The starting design is a 93-residue minibinder that lays its first strand alongside a strand of its target, a bacterial DUF2442 domain-containing protein. All structures and binding outcomes here come from computation, and none has been measured.

Target sequence: MSTLAKGLRFDDLMMWVDLMDGRQLGVPLAYFPRLLNATPQQRCDYVISGGGAGIHWDALDEDISVEGLLAGRGDLTARHRMAA

Starting binder: SPPVDMFLVFPLDERFGVDRATTRAALLEAYEEARAENPEVFATIEASLRIEPEDPDDPDDPGLVGTLTLVADAETGRAIMERLARRMRELLQ

Predicted complex (target, then binder):
């Protein structure tokens, strides 16, 4: 089975990703500022794409790769490399 | 309930306004507290904590990432991971 998201849950600190293979992945929201600063309704208004490979929040203009999350890259699809 | 593979990822960089050594120490403390508080649970689950560079080839910002891996029933595993996340927030405030 591929590593694909089927749903998300949030608390004050964390984004929790439920994977289709039954695994659960937790990531601190601090690495996703647009999600950290969003309302609970905005956080839950997501679309799972690519059969579960990606997650999109149209209202926040945020895109997240599940493979990137598992590698520990956080929001690295939009990573802040301020030194560049 | 069947065991679930769970991952909790903590980038341990200075984005929290606290240095990496302090963040690393907080994660280790939170993990050891969870083990000490729940010895019978930890005897029955698989748990490991790894701390590695996020990008070892970046000399300016290699980063540091903590990854907790658990194989436990979902309720137990989530409780452990939430405890670690809350302790990290408390220790880094």
């Amino acid at each position: 089975m591929s590593t694909l998201a089927k749903g998300l849950r949030f608390d004050d600190l964390m984004m929790w990703v439920d994977l289709m293979d039954g695994r659960q992945l937790g990531v601190p929201l601090a690495y996703f500022p647009r999600l950290l600063n969003a309302t609970p309704q905005q956080r839950c208004d997501y679309v799972i794409s690519g059969g579960g490979a990606g997650i999109h929040w149209d209202a926040l203009d945020e895109d997240i790769s599940v493979e990137g999350l598992l590698a520990g890259r956080g929001d690295l699809t939009a990573r802040h490399r301020m030194a560049a | 309930s069947p065991p679930v593979d769970m991952f909790l990822v903590f980038p341990l960089d200075e984005r929290f306004g606290v240095d990496r050594a302090t963040t690393r120490a907080a994660l280790l403390e939170a993990y050891e507290e969870a083990r000490a508080e729940n010895p019978e649970v930890f005897a029955t689950i698989e748990a490991s904590l790894r701390i590695e560079p996020e990008d070892p080839d970046d000399p300016d910002d290699p980063g540091l990432v903590g990854t907790l891996t658990l194989v436990a029933d979902a309720e137990t595993g989530r409780a452990i991971m939430e405890r670690l996340a809350r302790r990290m927030r408390e220790l880094l405030q």

Binder Asp5 and Phe7 join the two strands through backbone hydrogen bonds to target Gln24 and Gly26. Further along, binder Pro11 and Phe16 gather around target Tyr31, while the binder's third helix covers target Leu13, Met14 and Trp16. Each design below is made from, and compared with, the best so far, called the reference.

## V9L and R78Y

What happens with V9L in the first strand and R78Y in the third helix? Predicted affinity falls. Binder Val9 originally rests against target Gly72, and binder Arg78 lies near target Arg9. The new design has no reliable pose, so neither mutation can be singled out.

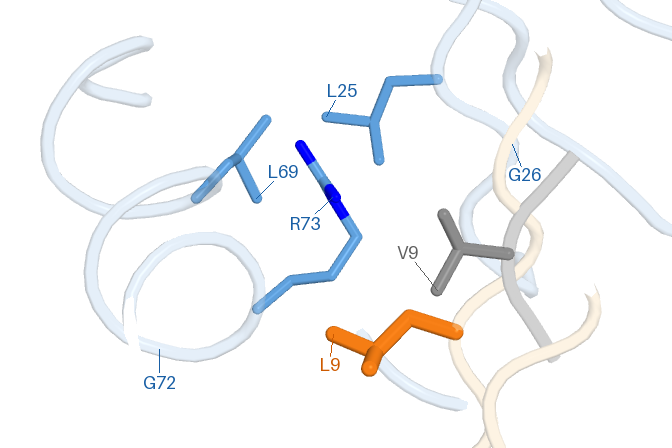
V9L near target Leu25, Gly72 and Arg73, with the old side chain gray, the new one orange and target residues blue. Each close-up shows one of several predicted models, with close polar atoms joined by dashes; the text follows the consensus of the predictions, so the two can differ.

## R15M and E54Y

Do the loop mutations R15M and E54Y make a difference? Predicted affinity stays about level. Binder Met15 meets target Tyr31, where arginine had no lasting contact, and binder Tyr54 sits more fully against target Arg73 than glutamate did. Extra contacts do not necessarily make a better design.

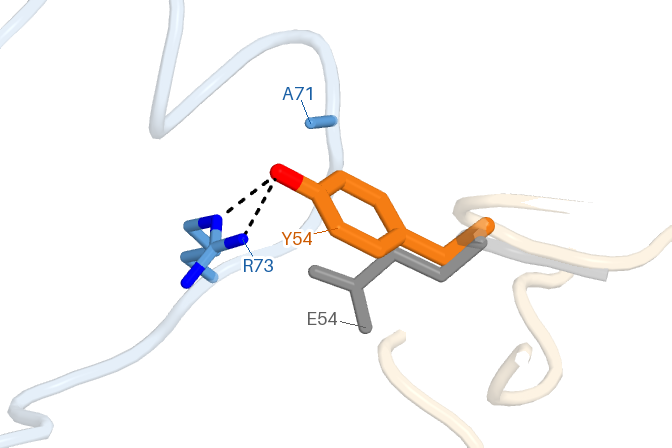
E54Y beside target Ala71 and Arg73, with the old binder overlaid on the new pose.

## M81F

How does an aromatic ring fare in the third helix? M81F is predicted to be tolerated. Either hydrophobic side chain lies against target Trp16, which suggests they do a similar job, although binder Val9 loses touch with target Gly72.

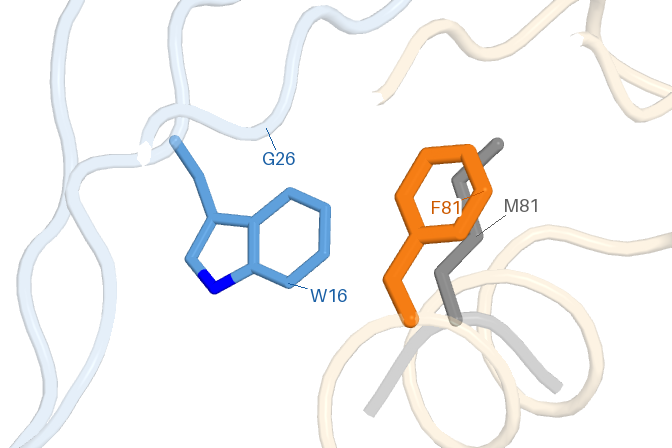
M81F with target Trp16 and Gly26.

## F16H

What if a loop ring becomes smaller and more polar? F16H scores about the same as the reference. Phenylalanine leans on target Ala30 and Tyr31, whereas histidine finds no consistent partner. Helix contacts with target Met14 and Leu13 also disappear, so the contacts alone don't explain the even result.

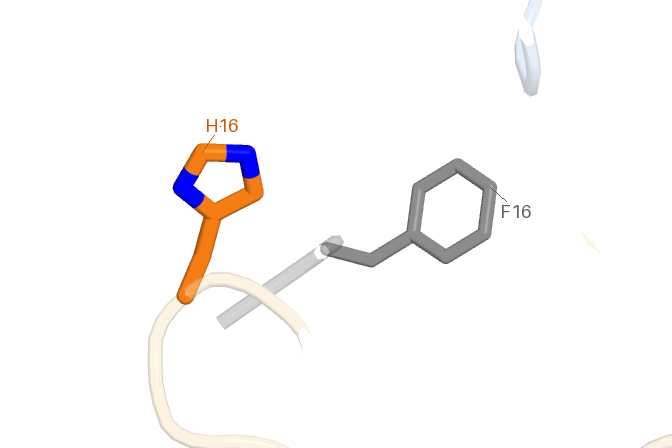
F16H, with the old binder overlaid on the new pose.

## F7E

What does a negative charge do in the first strand? F7E leaves predicted affinity essentially unchanged. Packing against target Arg23 becomes a salt bridge and the backbone hydrogen bonds persist, while binder Val9 leaves target Gly72. The charge pair may only repay the lost packing.

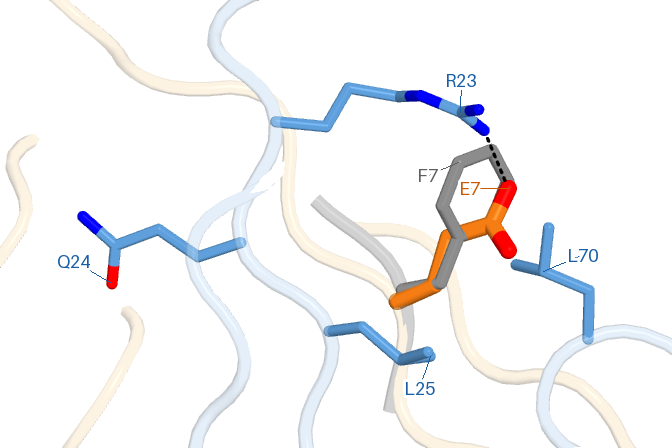
F7E with target Arg23, Gln24, Leu25 and Leu70.

## A85S

Does adding a hydroxyl to the third helix matter? A85S is predicted to be tolerated, with no gain. Alanine sits against target Met14, while the more polar serine only grazes that residue and target Pro28, and the binder shifts its pose.

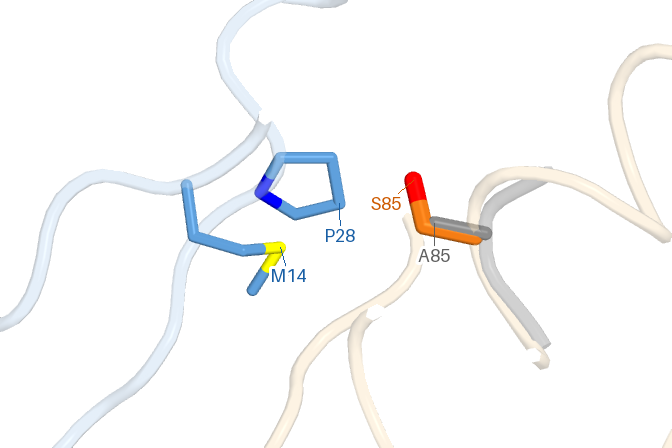
A85S near target Met14 and Pro28, with the old binder overlaid on the new pose.

## A74L

How about a longer side chain earlier in that helix? A74L scores level with the reference. Leucine settles against target Gln24, which alanine hardly reaches. Binder Leu12 also meets target Tyr31 and binder Arg78 forms a salt bridge with target Asp18, but binder Arg89 comes off target Leu13.

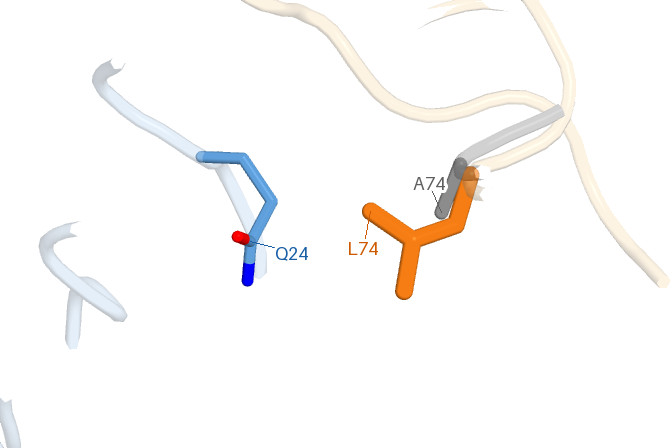
A74L beside target Gln24, with the old binder overlaid on the new pose.

## F7W

What comes of a larger ring in the first strand? F7W makes little difference to predicted affinity. Tryptophan keeps the backbone bonds and the contact with target Arg23, and extends to target Leu25 and Leu70. There is apparently room here, but filling it brings no clear reward.

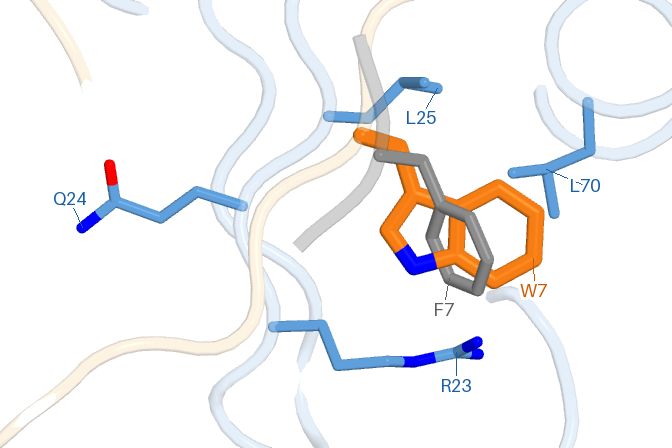
F7W with target Arg23, Gln24, Leu25 and Leu70.

## D58Q

Does removing a loop charge register? D58Q is predicted to be neutral, plausibly because neither side chain stays in touch with the target. Elsewhere, binder Val65 takes over from Val9 against target Gly72.

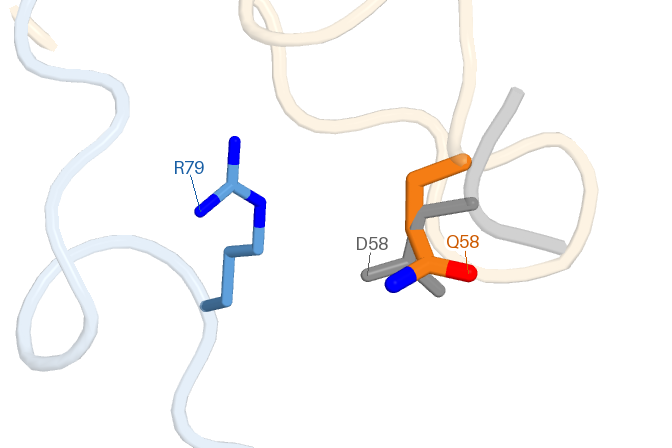
D58Q and target Arg79, with the old binder overlaid on the new pose.

## R78D

What follows from reversing a charge on the third helix? R78D is predicted to destabilize the complex. Binder Arg78 sits near the likewise positive target Arg9, so an acid looks attractive on paper, yet this design yields no dependable pose. Aspartate tends to weaken helices and offers little surface for packing, either of which might contribute.

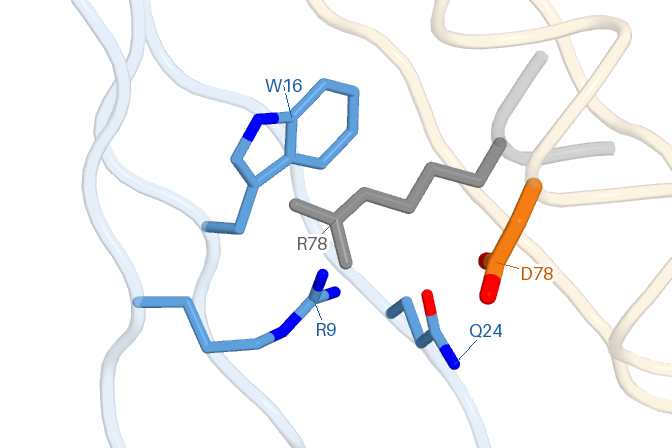
R78D with target Arg9, Trp16 and Gln24.

## F16Y and R78L

And if R78L is paired with the loop mutation F16Y? Together they are predicted to be tolerated, without improvement. Binder Leu78 removes the like-charge pairing and rests on target Trp16. Binder Tyr16 keeps target Tyr31, trades target Ala30 for Arg73, Gly74 and Leu76, and hydrogen bonds with target Gly74 and Arg79. In this pairing at least, position 78 can do without arginine.

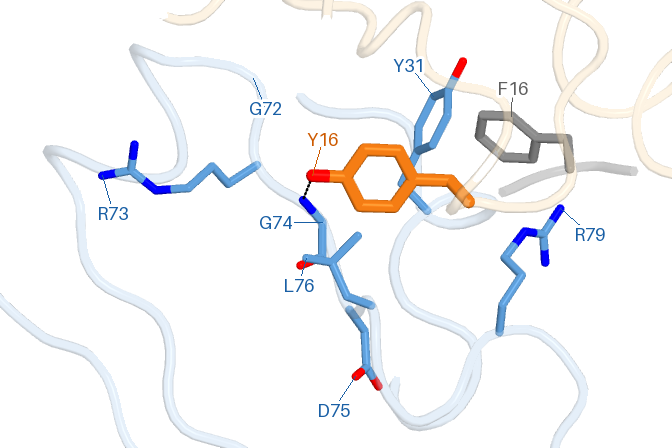
F16Y among target Tyr31, Arg73, Gly74, Leu76 and Arg79, with the old binder overlaid on the new pose.

## D5G and D58P

What is the effect of D5G in the first strand with D58P in a loop? Predicted affinity holds steady. Binder Gly5 gives up packing against target Arg23 but keeps the backbone bond to target Gln24, which needs no side chain. Binder position 58 still has no regular partner, and binder Ala85 loses target Met14.

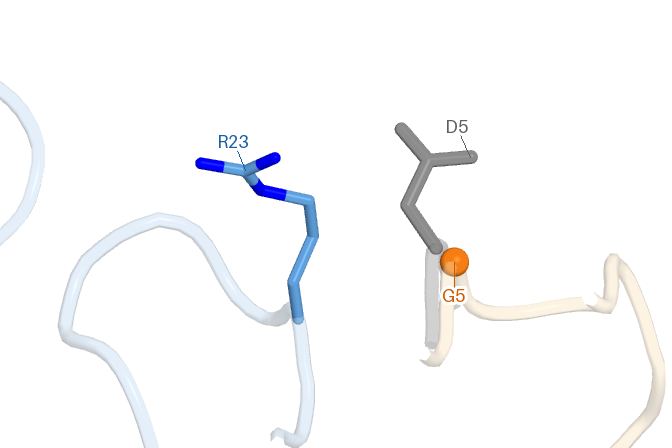
D5G beside target Arg23.

## F7L and E82G

How do F7L in the first strand and E82G in the third helix combine? Predicted affinity rises sharply, and this design replaces the start as the reference. Binder Leu7 retains the backbone bonds and target Arg23 while adding target Leu25. Binder Glu82 lay against target Trp16 but close to the negative target Asp11; glycine removes that charge and merely brushes target Leu13. Binder Pro11, Arg15 and Phe16 gain contacts with target Gly72, Leu76 and Gly74, respectively.

Relief of repulsion is a plausible explanation, as is a better fit for leucine. Neither mutation appears alone, so the credit belongs to the pair.

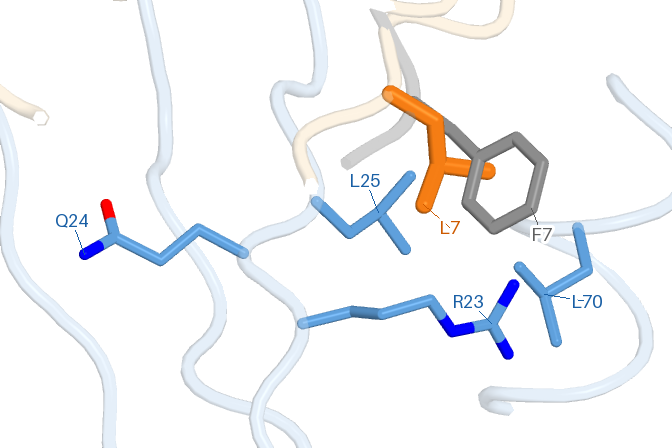
F7L with target Arg23, Gln24, Leu25 and Leu70.

## F10L

What about another phenylalanine-to-leucine swap in the same strand? F10L is predicted to be advantageous and joins the reference. Both side chains touch target Pro28 and Tyr31. Nearby, binder Arg15 gains target Tyr31 and binder Phe16 gains target Ala30, while some packing earlier in the strand is lost. The smaller residue may let the loop settle closer.

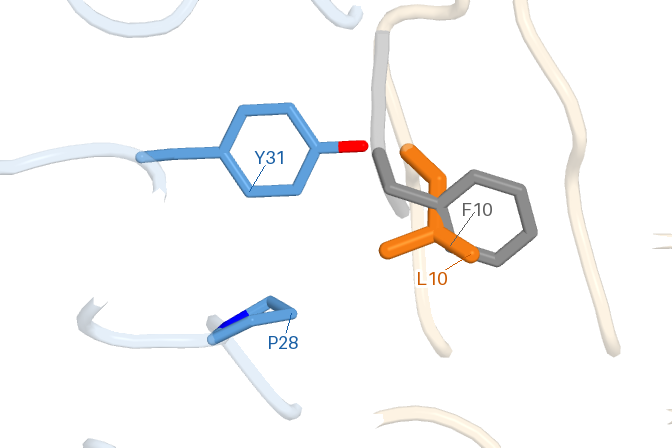
F10L against target Pro28 and Tyr31.

## R15G

Does it matter if that loop loses its arginine? R15G scores on a par with the reference. Binder Arg15 lies against target Tyr31 and hydrogen bonds to its backbone. Glycine does neither, so those interactions seem to contribute little overall.

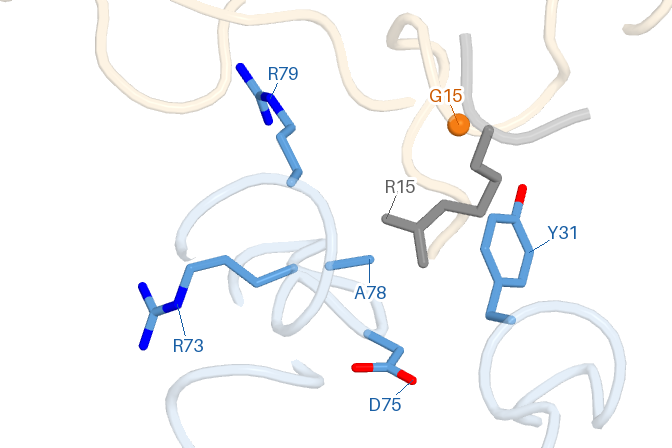
R15G with target Tyr31, Arg73, Asp75, Ala78 and Arg79.

## L8W

How does tryptophan fare in the middle of the first strand? L8W is predicted to be severely damaging. Binder Leu8 fits against target Gly26 and Pro28, and with tryptophan no convincing pose emerges. The bulky ring probably cannot fit without disturbing the paired strands.

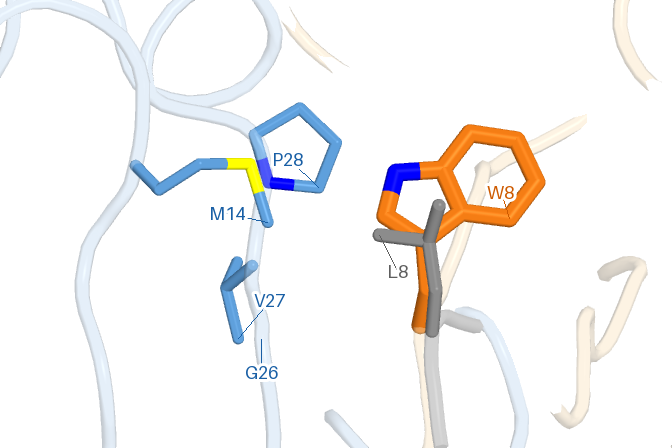
L8W with target Met14, Gly26, Val27 and Pro28.

## M6H

What does histidine do two positions earlier? M6H barely moves predicted affinity. Histidine only skims target Gln24, where methionine was well seated. New contacts, from binder Val4 to target Gln24 and from binder Arg78 to target Arg9, may compensate.

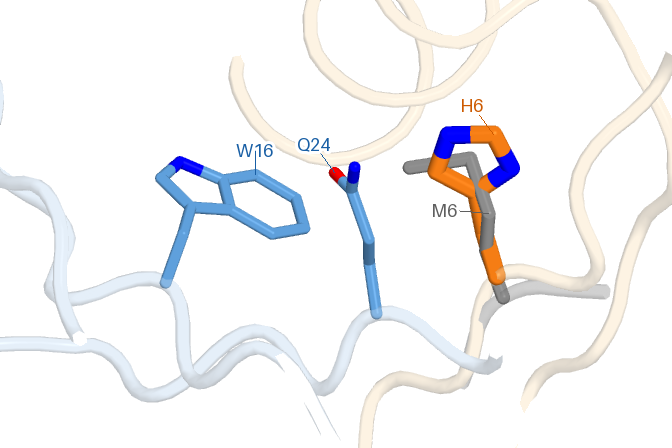
M6H near target Trp16 and Gln24.

## M6V and R15K

Where do M6V in the strand and R15K in the loop leave the design? It scores below the reference. Binder Val6 contacts target Trp16 in place of Gln24, and binder Lys15 stays on target Tyr31 without arginine's hydrogen bond. Since glycine is tolerated at position 15, that lost bond is an unlikely explanation by itself, and the cause remains unclear.

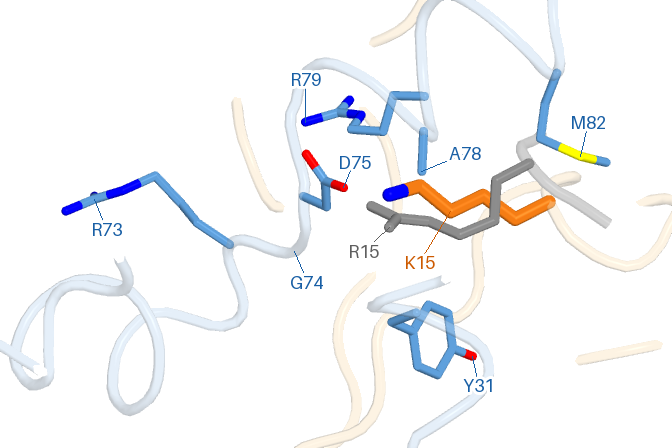
R15K with target Tyr31, Arg73, Asp75 and Arg79.

## R89F

What if a ring replaces a charge late in the third helix? R89F is predicted to stabilize the complex and is carried forward. In the reference, binder Arg89 makes only glancing contact with target Leu13. Phenylalanine instead nestles against target Pro28, Ala30 and Tyr31, a largely nonpolar patch that likely suits it better than it would a charged group.

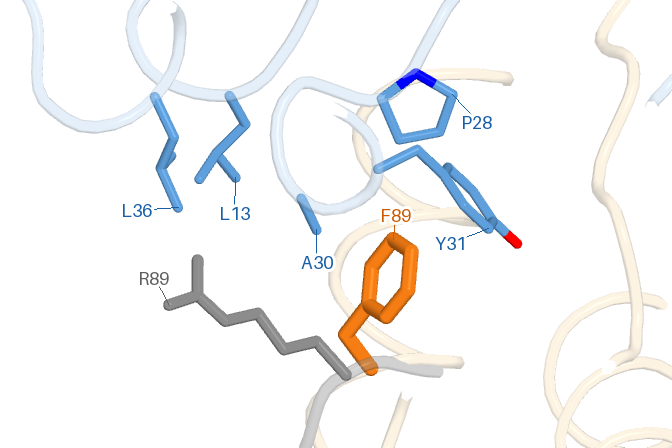
R89F with target Leu13, Pro28, Ala30, Tyr31 and Leu36.

## What the predictions favor

The best design carries F7L, F10L, E82G and R89F. It scores far above the start, and its interface is modelled with confidence.

Final binder: SPPVDMLLVLPLDERFGVDRATTRAALLEAYEEARAENPEVFATIEASLRIEPEDPDDPDDPGLVGTLTLVADAETGRAIMGRLARRMFELLQ

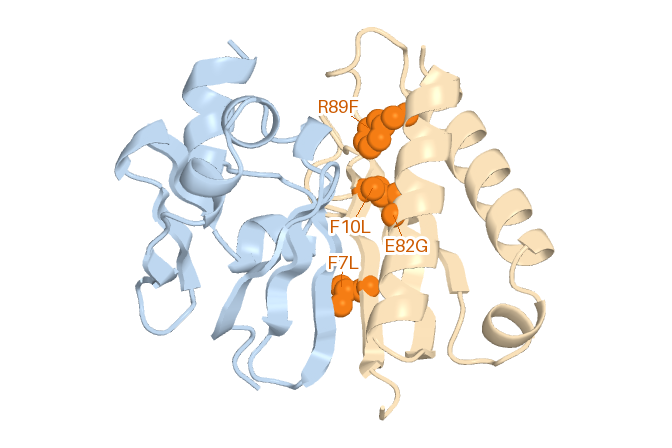
The whole final complex, with the target pale blue, the binder pale orange and side chains that differ from the start as orange spheres.

The predictions favor a binder that pairs its backbone with target Gln24 and Gly26 through positions 5 and 7, and lines that strand with medium-sized hydrophobic residues. Leucine beats tryptophan at binder position 8 and phenylalanine at 10. Position 7 accepts varied chemistry, though the large gain comes with leucine there and glycine replacing the acid at 82, near target Asp11.

They also favor nonpolar cover for target Pro28, Ala30 and Tyr31, supplied by binder Leu10, Pro11 and Phe89. Binder position 81 can meet target Trp16 with methionine or phenylalanine, and loop positions 15, 16 and 58 each tolerate a single substitution.

The changes to avoid are tryptophan at binder position 8, aspartate at 78, and the pairs V9L with R78Y and M6V with R15K. Against this target, predicted affinity seems to depend more on side chains that fit around the paired strands than on simply adding contacts.